The target was a DNA-directed DNA polymerase from Bradyrhizobium, possibly a single domain of it.

Target sequence: MDYRFDPEQDYVVVDIETTGAWSSGDRITEIGAVKVRNHQVVDEWHSLVNPQRPIPAKIVELTGITNQMVRDAPVFHEIADSFMAFMGDGIFVGHKRELRLRLSVVRV

Starting nanobody, numbered sequentially: QVQLVESGGGLVQAGGSLRLSCAASGFTSDLPRMYWYRQAPGKEREWVAAISPLGRTTEYADSVKGRFTISRDNAKNTVYLQMNSLKPEDTAVYYCYVRDGGNYWGQGTQVTVSA

Modelled complex:
């Protein structure tokens, strides 16, 4: 019997953009999240994030997120409480399984 | 795999209207945030509008506020951009964009606004 997915449990599916190809030196530039309950999206959350470092030109071309767009965005610690409130008791789910690990190494 | 197909572009006189569509398929997430961008000749691509997964919030670049409206029909996986009061400076290729485990751009649809 497999109980790994509970339809009454909130799952928060998170997708992010960064300044590069997911390394310890890369910084978050955008976070989007949806809250799923019983296979339905029931809530949503989004923020641009100021990575406090330049975005490489190749990443700007790939993602459409420019240095100008993120200069006025909050830094991660300024939105962390809002994100944690959105998470609530939900289980964190990344689009890619490395998202959980990468967020644990982000110190801001 | 994600596919994005824009349509609805064309030639229109200043003051006119056009409605762009972006038909999306192949998502691995349930409801991604969707964006419109545009690129005029010789210029960098610029953000135009965004719509949240549920369609509850919309955002617009200052240059298009009050003239453009983004909307979505999640049953059809389609995003729209209603463009009113068009100006020659709105002339560009318009792109639909989504992030869904990767970064996906449509091929674009040309909008030309004549004086």

All structures and effects on binding described here came from computation and have not been tested experimentally.

## Mutant 1

S29T+P53G+L54I+R99E altered all three CDRs. S29 had no steady contact, P53 lay against the target's V34 and E44, L54 against its V41, D43 and E44, and R99 formed salt bridges with its E17 and E30.

Predicted binding was greatly reduced, with no reliable pose, and the starting design remained the baseline. Placing glutamate opposite two carboxylates was a plausible cause, though the other substitutions may have contributed.

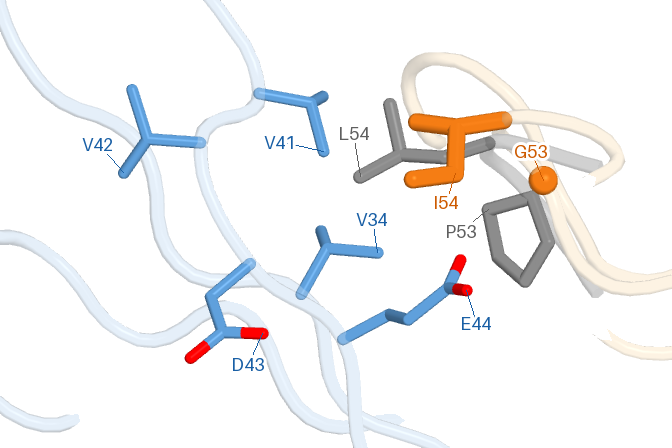
L54I and P53G overlaid on the earlier pose, with old side chains gray, new ones orange and target residues, including V34, V41 and E44, blue. These views use one predicted model apiece and draw its polar contacts as dashes; the text follows the consensus of the predictions, so the two can differ.

## Mutant 2

In R56K+T57I+T58K+N103P, the CDR2 residues replaced were R56, paired with target D43; T57, which grazed target E44; and the uninvolved T58. In CDR3, N103 had hydrogen-bonded to target E17 and rested on L62.

The combination was predicted to improve binding and became the baseline. The pose shifted: the backbones of G55 and K56 bonded to target E44, and I57 lay along E44, W45 and H46. K58 made no steady contact, P103 only brushed target L62, and framework W105 lost its contacts. A closer fit between CDR2 and the target strand may have outweighed the losses.

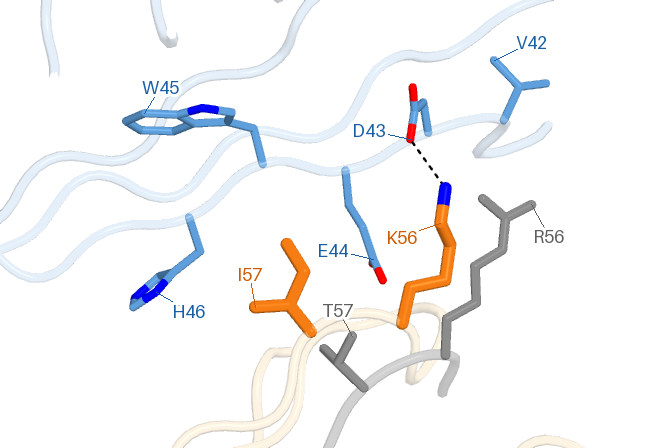
R56K and T57I beside target D43, E44, W45 and H46.

## Mutant 3

R33A+K56R+I57T+D100R removed the CDR1 side chain resting on target H46, reverted the CDR2 residues lying along target E44 to H46, and reversed a charge without steady contacts in CDR3.

This mutant severely underperformed in silico and yielded no dependable pose. Trimming both residues 33 and 57 may have left target H46 poorly covered.

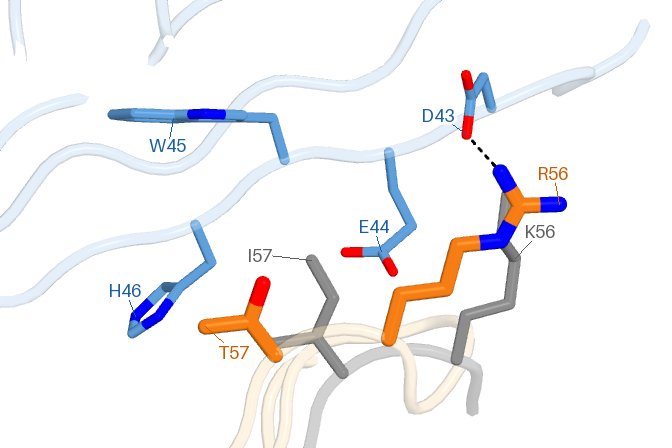
I57T and K56R near target D43, E44, W45 and H46.

## Mutant 4

R33N+L54K+G55N+E59S replaced R33 and E59, both touching target H46, and L54 and G55, whose backbones bonded to target E44.

Predicted affinity was far lower, and the complex could not be modeled with confidence. Lysine may have suited the nonpolar contact with target V41 poorly, or the turn may have needed glycine's flexibility.

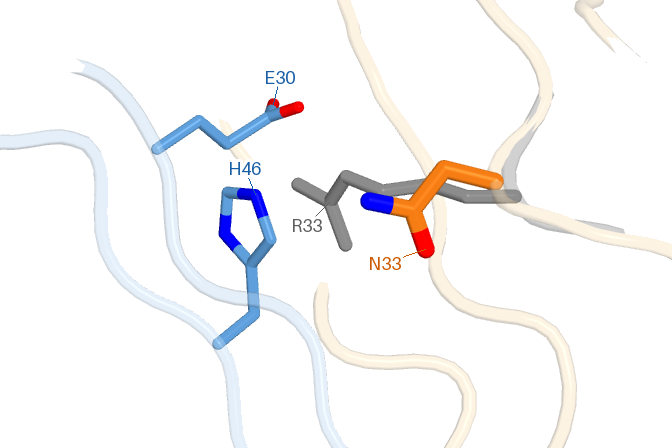
R33N overlaid on the earlier pose near target E30 and H46.

## Mutant 5

I57V+R99Y shortened the CDR2 side chain lying along target E44 to H46 and replaced the CDR3 arginine that bridged target E17 and E30 and bonded to the T63 backbone.

The pair was predicted to be very harmful, and no convincing pose emerged. Tyrosine cannot balance the acidic pair, which seemed a likelier cause than the loss of a methyl group at 57.

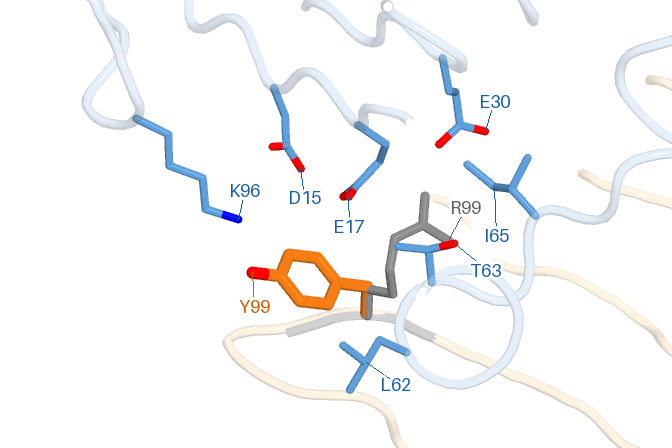
R99Y overlaid on the earlier pose near target E17, E30 and T63.

## Mutant 6

Before R33V+P53R, R33 in CDR1 rested on target H46, and P53 in CDR2 on target V34.

The mutant outperformed the baseline in silico and replaced it. V33 hardly reached H46, but the R53 backbone bonded to target E44, and the binder's W47 and E59 settled against target L48. Proline lacks a backbone NH, so replacing it may have freed a donor for E44, although neither substitution was tested alone.

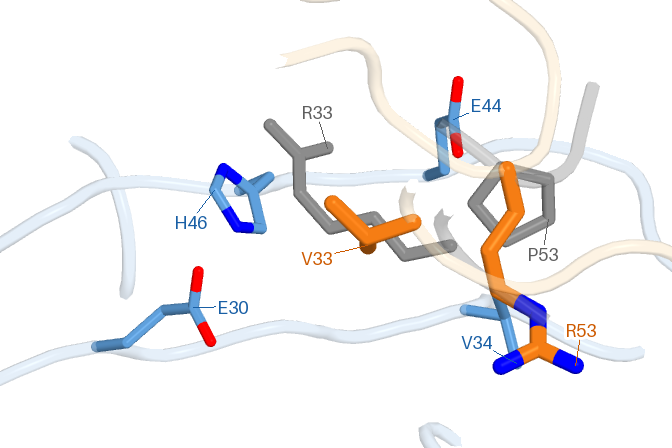
P53R and R33V among target E30, V34, E44 and H46.

## Mutant 7

S52N+I57Y enlarged two CDR2 residues: S52, hydrogen-bonded to target E44, and I57, which lay along target E44, W45 and H46.

Predicted binding fell sharply, with no trustworthy pose. The bulkier side chains may have crowded the loop away from the strand.

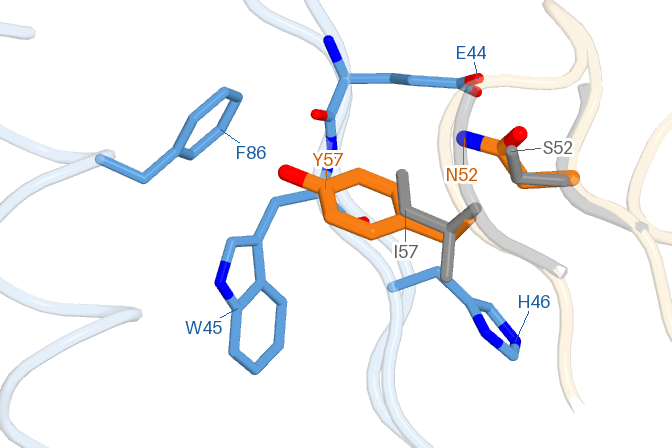
I57Y and S52N overlaid on the earlier pose near target E44, W45 and H46.

## Mutant 8

I57T+Y97M restored threonine beside target E44 to H46 and replaced Y97 of CDR3, which lay against target T63 and G64 and bonded to their backbones.

Predicted affinity was higher, and both substitutions were carried forward. T57 kept only the contact with H46, and M97 merely skimmed T63 and G64. Elsewhere, the binder's W47 reached target Q68, S52 met H46, and P103 closed on L62. Smaller side chains may have let the nanobody settle better, since the direct contacts did not explain the gain.

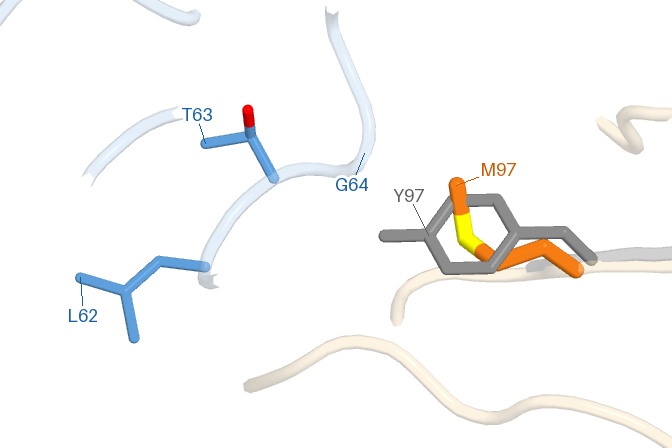
Y97M beside target L62, T63 and G64.

## Mutant 9

R53P+M97Y reverted R53, whose backbone bonded to target E44, and M97, which only brushed target T63 and G64.

The reversions were predicted to impair binding severely and left no reliable pose. Proline would have removed a backbone donor, but both residues had worked in earlier baselines, so their effects probably depended on their surroundings.

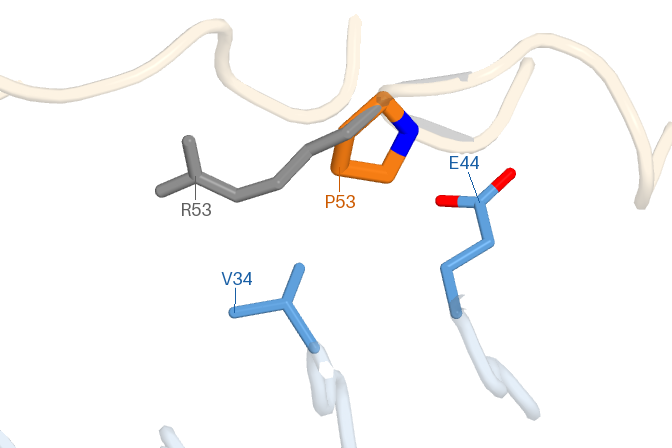
R53P overlaid on the earlier pose near target V34 and E44.

## Mutant 10

G55P+T57V changed the CDR2 glycine whose backbone bonded to target E44 and the threonine resting on target H46.

Predicted binding was reduced. V57 still touched H46, but P55 lost the bond to E44, and the binder's S52 and W47 lost contact with target H46 and Q68, respectively. Proline's missing NH and rigid backbone probably suited this turn poorly.

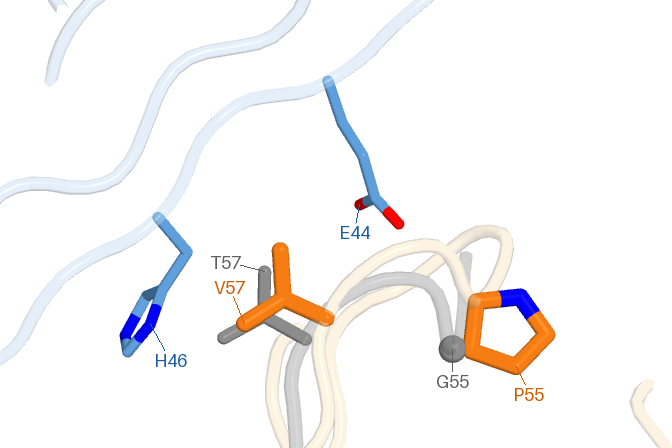
T57V and G55P beside target E44 and H46.

## Mutant 11

S52A+R53G removed the hydroxyl of S52 and the side chain of R53, both residues being bonded to target E44.

The pair was predicted to be harmful. G53 kept the backbone bond, whereas A52 touched only target H46. New contacts from the binder's T57 and E59 did not compensate, and W47 left target Q68. The lost serine bond or a floppier loop could have been responsible.

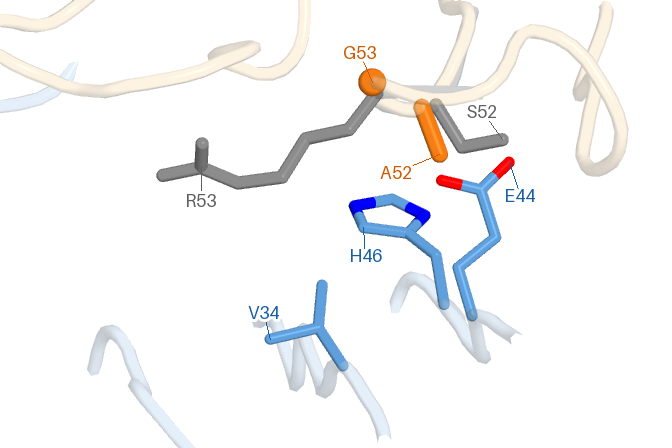
S52A and R53G near target V34, E44 and H46.

## Mutant 12

E59D+R99A shortened E59, which lay against target L48, and truncated R99, the partner of target E17 and E30.

Predicted affinity dropped steeply, and no credible pose remained. Alanine would have left the acidic pair without its countercharge, probably the larger loss.

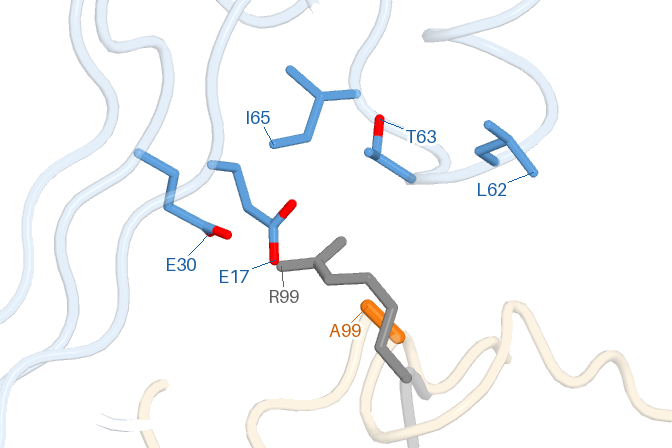
R99A overlaid on the earlier pose near target E17, E30 and T63.

## Mutant 13

R53K+R99Q exchanged two arginines, one bonded through its backbone to target E44, the other salt-bridged to target E17 and E30.

The mutant underperformed by a wide margin in silico, without a dependable pose. Lysine could have kept the backbone bond, so suspicion fell on glutamine, which offers hydrogen bonds but no charge.

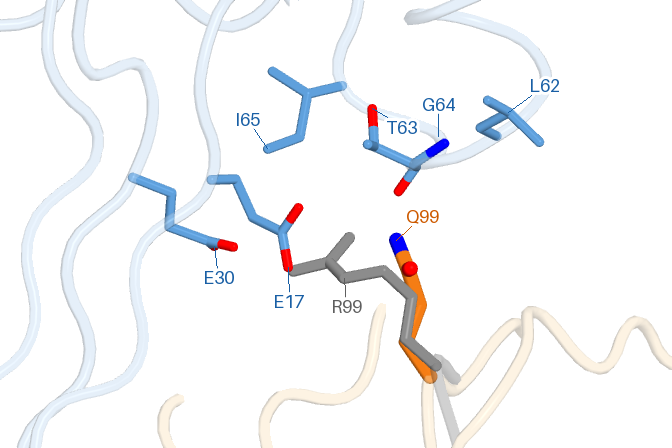
R99Q overlaid on the earlier pose near target E17, E30 and T63.

## Mutant 14

V33R+K56R+M97Y+P103G replaced V33, which grazed target E30 and H46; K56, which engaged target D43 and E44; M97, loosely against target T63 and G64; and P103, resting on target L62.

The set was predicted to be very harmful. R33 nevertheless gained a salt bridge to E30, R56 kept the one to D43, and Y97 bonded to the target backbone. G103 lost L62, however, while G55 lost its bond to E44 and W47 and S52 lost packing. The added polar contacts may have come at the expense of overall fit.

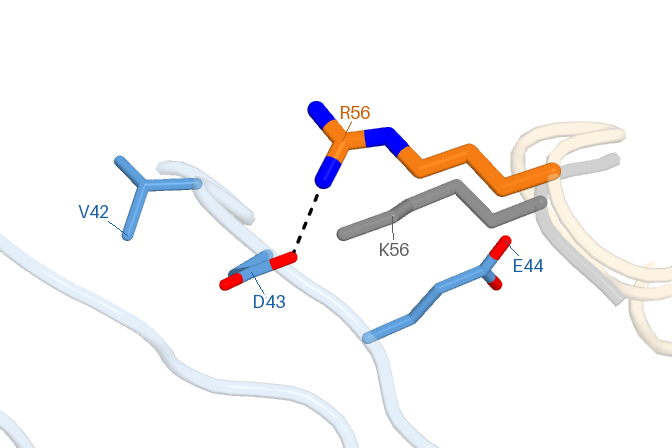
K56R beside target V42, D43 and E44.

## Mutant 15

L54V+T57P altered L54, which lay across target V41, D43 and E44, and T57, next to target H46.

Predicted binding was much reduced, and the model found no convincing pose. Valine may have been too short to fill leucine's place, or proline may have distorted CDR2.

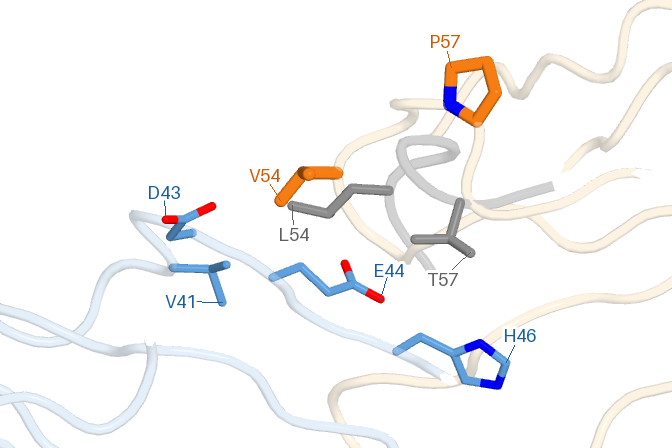
L54V and T57P overlaid on the earlier pose near target V41, D43, E44 and H46.

## Mutant 16

K56I+T57S removed the charge paired with target D43 and trimmed the threonine resting on target H46.

These substitutions were predicted to impair binding. I56 kept its contacts with target E44 but lost the salt bridge, and S57 traded packing for a bond to the H46 backbone. Framework Y37 and W47 also lost packing against target G64 and Q68. The missing charge and looser fit probably outweighed new hydrogen bonds from the binder's E59.

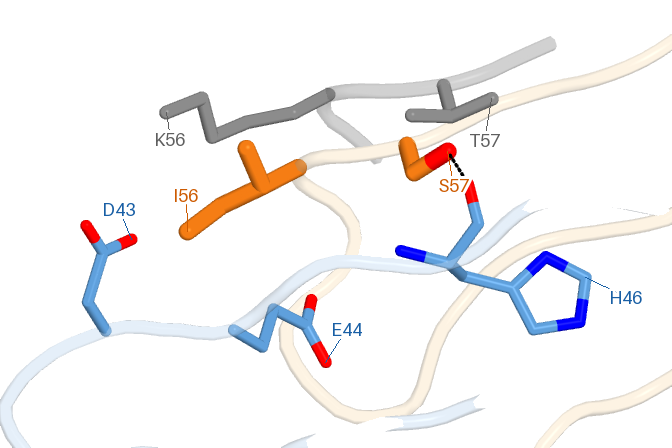
K56I and T57S beside target D43, E44 and H46.

## What the predictions favored

Mutant 8 was the best design, with a confidently modeled interface and far higher predicted affinity than the start. It carried R33V+P53R+R56K+T58K+Y97M+N103P.

Final sequence: QVQLVESGGGLVQAGGSLRLSCAASGFTSDLPVMYWYRQAPGKEREWVAAISRLGKTKEYADSVKGRFTISRDNAKNTVYLQMNSLKPEDTAVYYCMVRDGGPYWGQGTQVTVSA

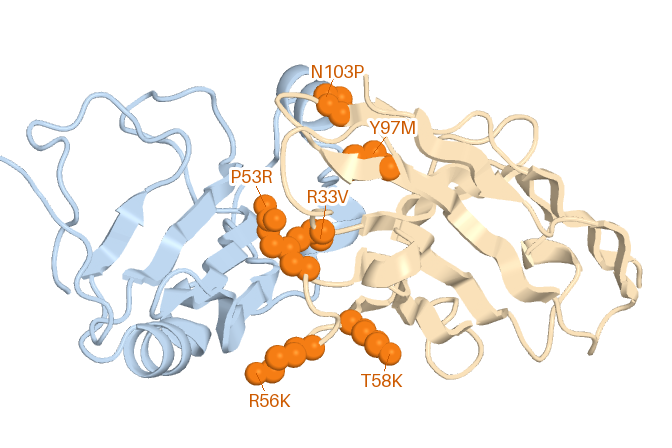
The final complex, with the target pale blue, the binder pale orange and side chains differing from the start as orange spheres.

Because substitutions always came in groups, the preferences at single positions were inferences. The predictions favored arginine at binder position 99, facing target E17 and E30, and a CDR2 that gripped target E44 through the S52 hydroxyl and the backbone of residues 53 to 56. That loop did best with leucine at 54 against target V41, glycine at 55, lysine at 56 near target D43, and threonine or isoleucine at 57 against target H46. The binder's Y35, Y37 and W47 supplied aromatic packing around target M69, and P103 covered target L62.

The predictions disfavored neutral or acidic residues at 99, replacement of L54, proline within the mature CDR2 grip, and added bulk at 52 and 57. Long or aromatic side chains at 33 and 97 were dispensable, and were not worth restoring at the cost of the fit elsewhere.